User: The target is a MarR family winged helix-turn-helix transcriptional regulator from an unclassified Phenylobacterium.

Target sequence: MSKPQHRIVMSSESLSKLIAATHRAHDALVSADDKLLSDIGLSHARARLLATLANEGVPRTVSQLARVLGVARQGVQRLADDLAAAGFIVFEENPGHARARLASLTEVGKRAHAEAEKRHHAWAERLSAGLSSTMLEIGDGLMTLLHRRAHSEDKS

Starting nanobody, numbered sequentially: QVQLQESGGGLVQAGGSLRLSCAASGSISSIGAMGWYRQAPGKLRELVAAILVSGYLMYADSVKGRFTISRDNAKNTVYLQMNSLKAEDTAVYYCNAIIKPRKDYYRYWGQGTQVTVSS

Predicted structure:
Amino acid sequence: MSKPQHRIVMSSESLSKLIAATHRAHDALVSADDKLLSDIGLSHARARLLATLANEGVPRTVSQLARVLGVARQGVQRLADDLAAAGFIVFEENPGHARARLASLTEVGKRAHAEAEKRHHAWAERLSAGLSSTMLEIGDGLMTLLHRRAHSEDKS
Amino acid sequence: QVQLQESGGGLVQAGGSLRLSCAASGSISSIGAMGWYRQAPGKLRELVAAILVSGYLMYADSVKGRFTISRDNAKNTVYLQMNSLKAEDTAVYYCNAIIKPRKDYYRYWGQGTQVTVSS
């Protein structure tokens, strides 16, 4: 056959559908996580920042947390202010940097993080029903590949 | 200038009840979490109960079912109802609040109120 490219066109259409589905899945997961955590004063984004600070194990500046999260400092500042208002973190003086304050967990913040982790574990158990490890491995590989290709296009 | 004033401590027989109050006053733009910690002689200060801005409640395992925390936001006051008191509850109880006087949130402590439970 002199026109073998029909399959290539079909693959790009399937990828476009997958990209759209990925955006919808992301939105749904964030929305569900927000609802899951709302009664303890967390959202998906606030819980990510709280967990990042907990995993660091020491006080960190907003700039340091933004680097770990791979997101803009200004967005992290807003999330940190929300966590502080909830009583999960406090800002303390930074001996090496007069203007760059350190965020640290309160005891209440440590308990909120632990509760969020407990709920996330239970949620993953519920979501995994009917999904095999083979399905999840294939899905993970596909998402990893897509992330890598999208990142390469951005560097061009 | 922010102050936390505790009241309601004292001496009580085992099985009895006490109600602690803590009022925040001074220059306050916003109050976040409020709570109670306690410290017995020779021990570290420990969380007893906290109430978050969202209304979520946290209790130490040793006081669950016996103590109830509540807050009155109009009065900037947090309460701790302590029922079925035991000798092990004997400690200095400290009010704690996360408060924004103007720009930033800071942690504030009261001076403490003694609770003594006689067996």

Expert: All structures and binding effects here are computed, not measured.

User: Does changing the binder's arginine 107 to glutamate reduce predicted affinity?

Expert: No, it raises it, making this mutant the baseline. Either CDR3 side chain only grazes target Val90, so the gain may be indirect: binder Tyr37, Leu52 and Ile98 now pack against target Glu107, Val108 and Val90, respectively.

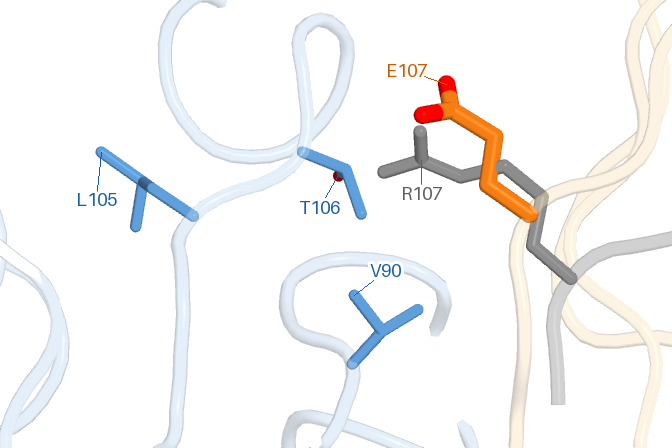
Arginine 107 to glutamate near Val90 and Thr106, with the old side chain gray, the new orange and target residues blue. Dashes in these pictures mark polar contacts in a single prediction; the text follows the consensus of the predictions, so the two can differ.

User: Do leucine 52 to arginine, valine 53 to proline and tyrosine 56 to arginine together sacrifice binding strength?

Expert: Yes, predicted strength falls sharply, and no reliable pose emerges. In CDR2, Leu52 lies against target Phe88 and Val108, and Tyr56 against Asp39 and Ile40. Charges may suit this largely hydrophobic surface poorly, but no substitution is isolated.

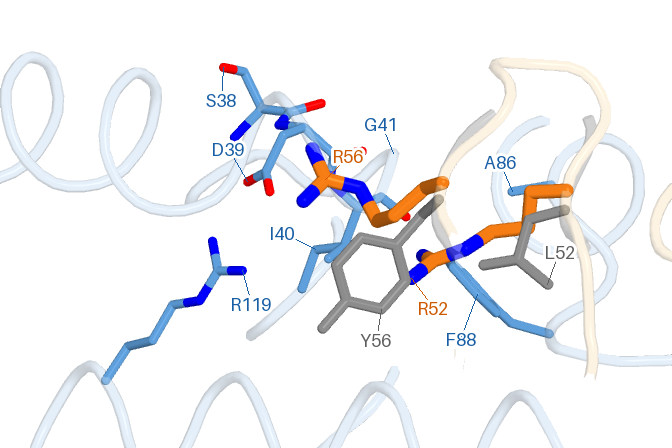
Leucine 52 and tyrosine 56 to arginine, overlaid on the earlier pose near Asp39, Ile40 and Phe88.

User: Which way does binding move with tyrosine 106 to arginine?

Expert: Upward in the predictions, giving a new baseline. The CDR3 tyrosine only brushes target Val90 and Phe91, whereas arginine forms a salt bridge with Glu93, the likely benefit. Binder Asp104 also gains packing against Phe91.

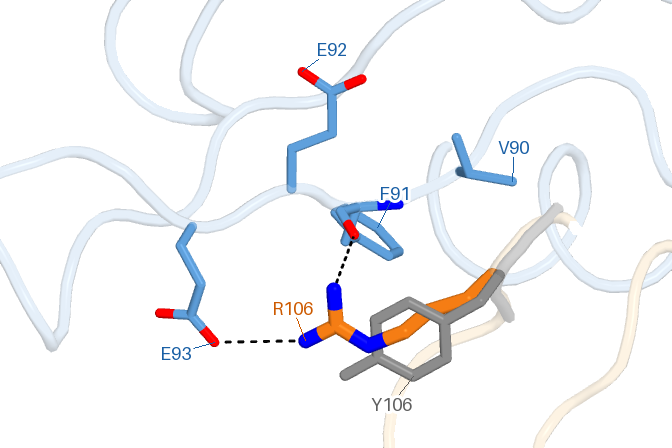
Tyrosine 106 to arginine near Val90, Phe91 and Glu93.

User: Is binding worse or better with glycine 32 to leucine, alanine 33 to leucine and tyrosine 105 to valine?

Expert: Much worse, as modelled, with no dependable pose. The small CDR1 residues skim target Ala85, Ala86 and Gly87, where leucines may not fit. Binder Tyr105 packs against target Ala84 and Ala85 and shares a backbone hydrogen bond with Phe91, which valine might disturb.

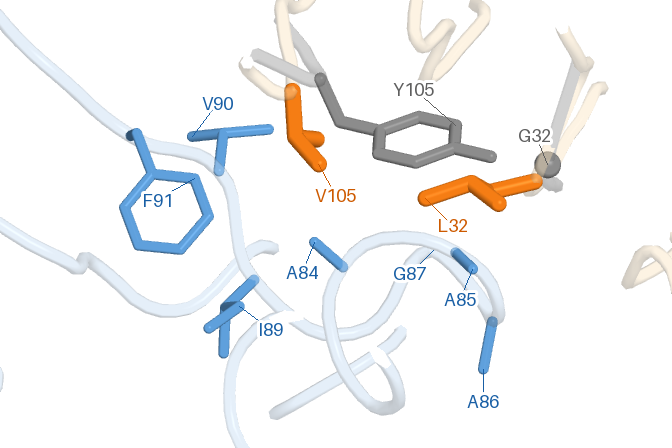
Tyrosine 105 to valine and glycine 32 to leucine, overlaid on the earlier pose near Ala84, Ala85 and Phe91.

User: Do leucine 52 to phenylalanine, tyrosine 56 to phenylalanine and aspartate 104 to asparagine reduce affinity?

Expert: Yes, predicted affinity drops steeply and the pose becomes uncertain. The mutant adds bulk by target Phe88, removes a hydroxyl by Asp39 and neutralizes the salt-bridge partner of target Arg101. Any of these could be responsible.

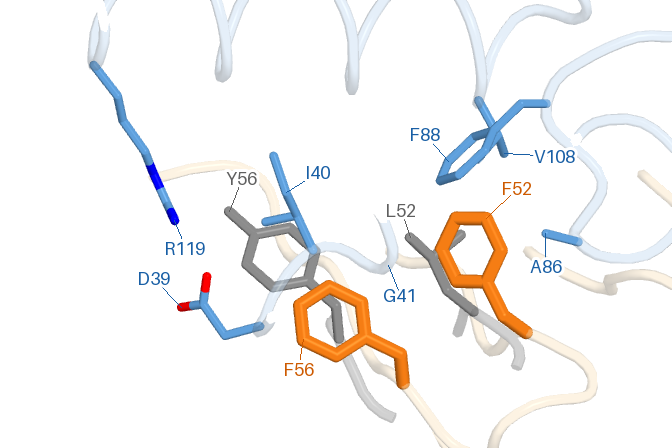
Leucine 52 and tyrosine 56 to phenylalanine near Asp39, Ile40 and Phe88.

User: Does valine 53 to tyrosine sacrifice strength?

Expert: Yes, computed strength declines. The ring, like valine, merely grazes target Ala85. Binder Leu47 loses its packing against target Glu107 while binder Tyr59 gains a backbone hydrogen bond to Arg111, so the contacts offer no clear explanation.

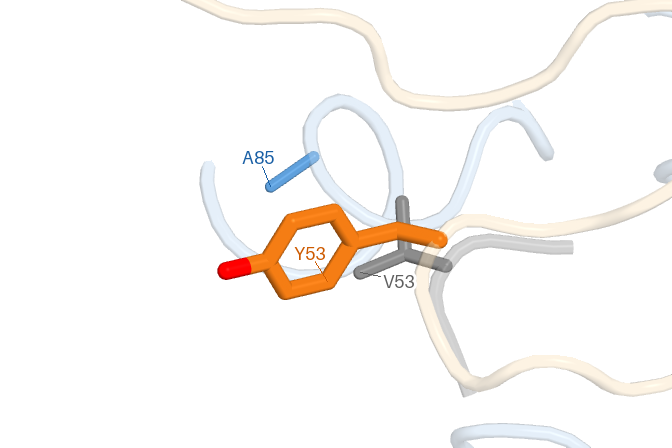
Valine 53 to tyrosine beside Ala85.

User: In which direction does serine 54 to arginine shift binding?

Expert: Sharply downward, by prediction. Serine hydrogen-bonds to the backbone of target Asp39, while arginine, probably too long for that geometry, finds no lasting contact. Binder Arg106 also approaches target Arg101, bringing like charges together.

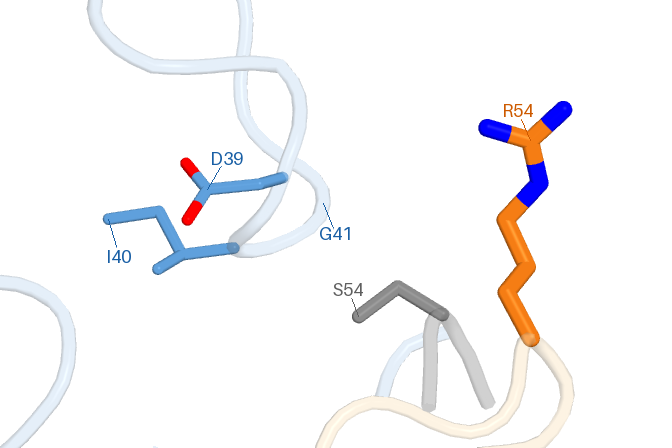
Serine 54 to arginine near Asp39 and Ile40.

User: Is binding worse or better with serine 54 to alanine, methionine 58 to phenylalanine and arginine 106 to leucine?

Expert: Far worse in the model, with no trustworthy pose. The side chains bonding to target Asp39 and Glu93 are gone, and a rigid ring replaces the flexible methionine lying against Val108, Arg111 and Ala112. Their effects cannot be separated.

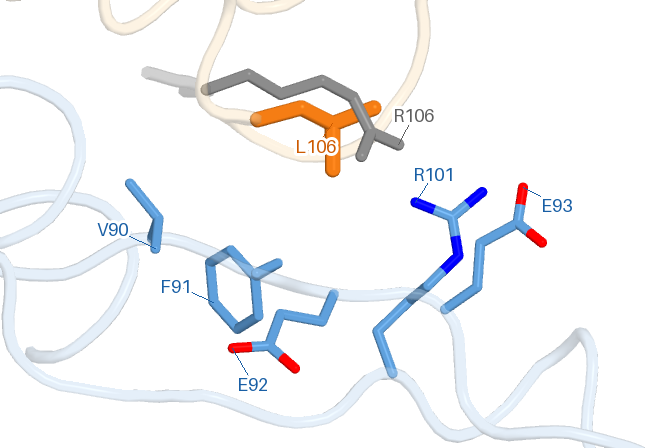
Arginine 106 to leucine near Phe91, Glu93 and Arg101.

User: Does tyrosine 56 to valine reduce affinity?

Expert: Yes, the predicted reduction is large. Tyrosine covers both Asp39 and Ile40 on the target, but valine reaches only Ile40, suggesting that the ring's breadth matters.

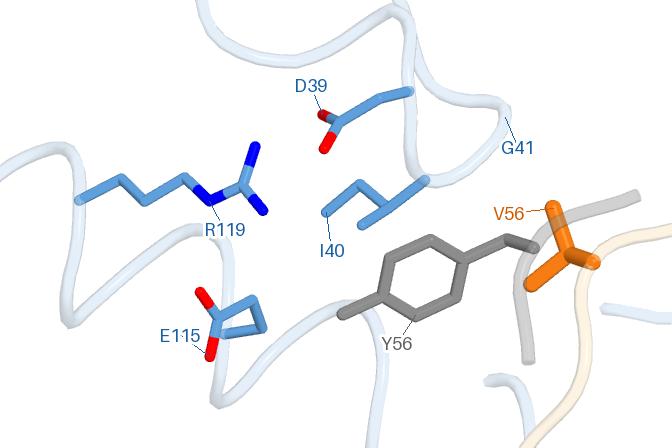
Tyrosine 56 to valine near Asp39 and Ile40.

User: Do leucine 52 to valine, valine 53 to asparagine and serine 54 to asparagine sacrifice strength?

Expert: No, predicted strength improves, and all three enter the baseline. Val52 keeps target Phe88 and trades Val108 for Ala86. Asn53 turns a glancing contact into a hydrogen bond to the Ala85 backbone, and Asn54 preserves the bond to Asp39. Binder Leu47 loses target Glu107. The new bond plausibly helps, though the credit belongs to the set.

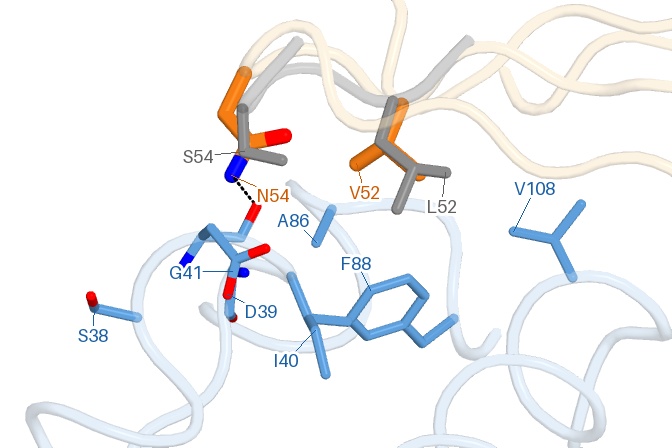
Leucine 52 to valine and serine 54 to asparagine near Asp39, Ala86 and Phe88.

User: Which way does glycine 32 to alanine take binding?

Expert: Downward, as computed. Alanine packs against target Ala85, but binder Asp104 and Tyr105 lose their packing and backbone bond, respectively, with Phe91. Even one methyl group may nudge CDR3 out of place.

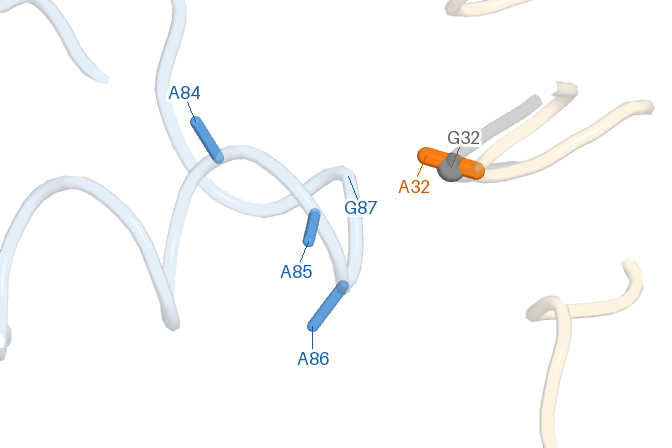
Glycine 32 to alanine near Ala85, Ala86 and Gly87.

User: Is binding worse or better with asparagine 54 to glycine?

Expert: Predicted binding is worse. The hydrogen bond to target Asp39 disappears, and binder Val52 loses Ala86. A short polar side chain here seems to steady CDR2.

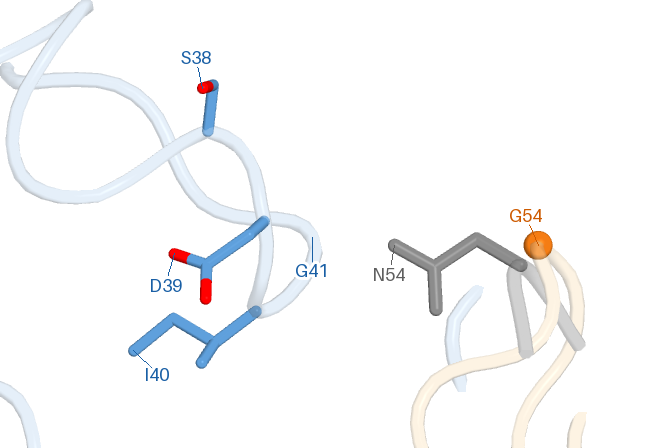
Asparagine 54 to glycine near Asp39 and Ile40.

User: Does isoleucine 98 to tyrosine reduce affinity?

Expert: Yes, modelled affinity falls. Both CDR3 residues pack against target Gly87, Val90 and Thr106, but binder Tyr105 loses its backbone bond to Phe91. The larger ring may prop the loop away.

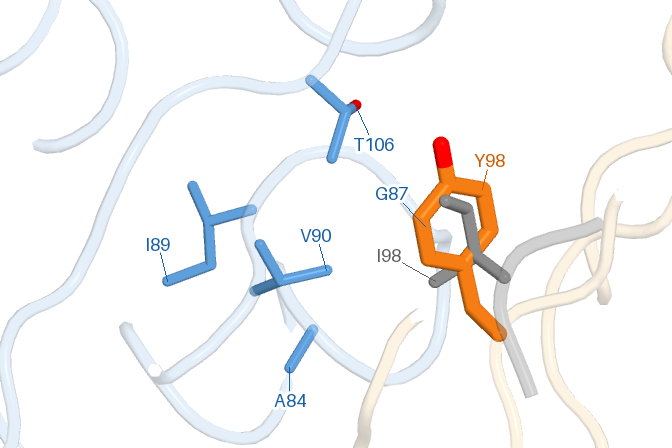
Isoleucine 98 to tyrosine near Gly87, Val90 and Thr106.

User: Does tyrosine 105 to leucine sacrifice strength?

Expert: Yes, the predicted loss is severe, leaving no convincing pose. Leucine could in principle make the same backbone bond to target Phe91, so tyrosine's side chain, lying over Ala84 and Ala85, probably holds the loop in position.

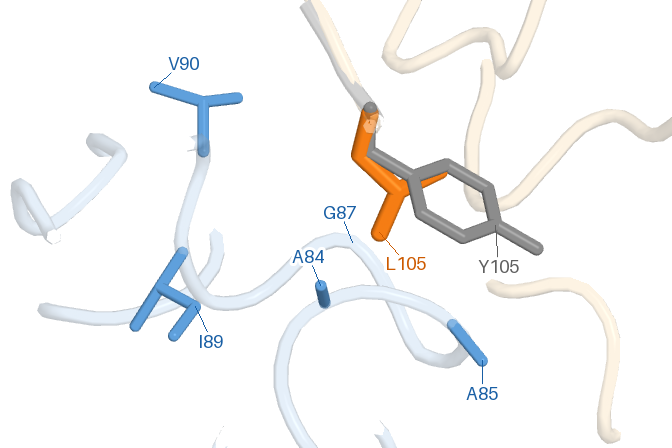
Tyrosine 105 to leucine, overlaid on the earlier pose near Ala84 and Ala85.

User: In which direction does tyrosine 59 to valine move binding?

Expert: Neither: predicted binding is about the same, and the baseline stays. This CDR2 tyrosine only brushes target Arg111 and valine makes no stable contact, so little seems to be at stake.

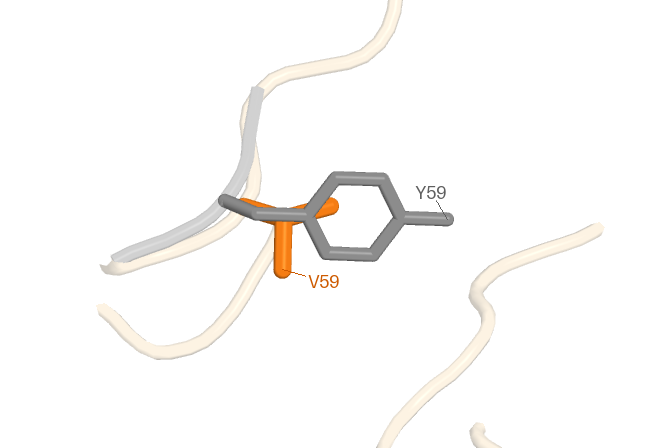
Tyrosine 59 to valine, with no target residue close enough to draw.

User: Is binding worse or better with valine 52 to leucine, tyrosine 56 to isoleucine and aspartate 104 to glycine?

Expert: Much worse, by prediction. Leu52 loses target Ala86, Ile56 loses Asp39, and Gly104 gives up both Phe91 and the salt bridge to Arg101. Binder Asn54 and Met58 also lose Asp39 and Ala112, respectively, though Leu47 regains target Glu107. Position 56 echoes the valine mutant, but the damage may be shared.

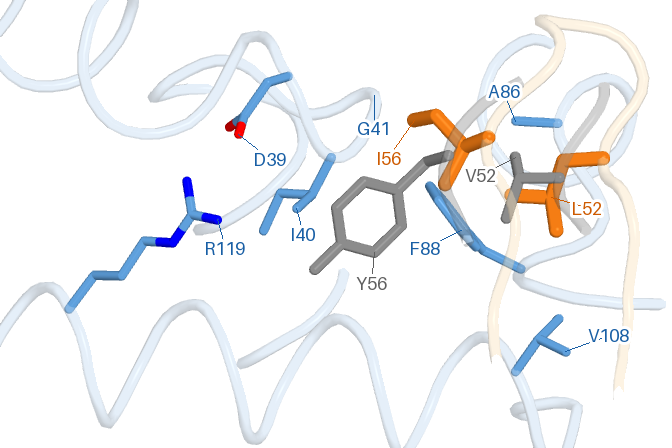
Valine 52 to leucine and tyrosine 56 to isoleucine near Asp39, Ile40 and Phe88.

User: Which design is best overall?

Expert: The one carrying Val52, Asn53, Asn54, Arg106 and Glu107. It is predicted to bind far better than the start, with a confidently modelled interface.

Final sequence: QVQLQESGGGLVQAGGSLRLSCAASGSISSIGAMGWYRQAPGKLRELVAAIVNNGYLMYADSVKGRFTISRDNAKNTVYLQMNSLKAEDTAVYYCNAIIKPRKDYREYWGQGTQVTVSS

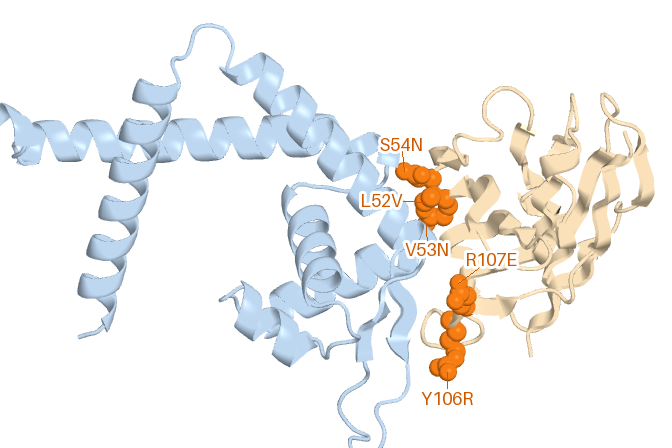
The final complex, target pale blue and binder pale orange, with substituted side chains as orange spheres.

User: What does this target want from a binder?

Expert: In CDR2, the predictions favor compact, hydrophobic Val52 against target Ala86 and Phe88, short hydrogen-bonding side chains at 53 and 54 for the Ala85 and Asp39 backbones, and broad Tyr56 across Asp39 and Ile40. Binder Met58 covers target Val108, Arg111 and Ala112, with framework Tyr37 and Leu47 on the same helix.

In CDR3, they favor Ile98 against target Gly87, Val90 and Thr106, acidic Asp104 opposite target Arg101, and Tyr105 over Ala84 and Ala85 with its backbone bonded to Phe91. Binder Arg106 and Glu107 each help, although the former's salt bridge to Glu93 is not evident in the final model.

They disfavor added bulk at binder positions 32 and 98, tyrosine at 53, arginine or glycine at 54, and aliphatic replacements for Tyr56 or Tyr105.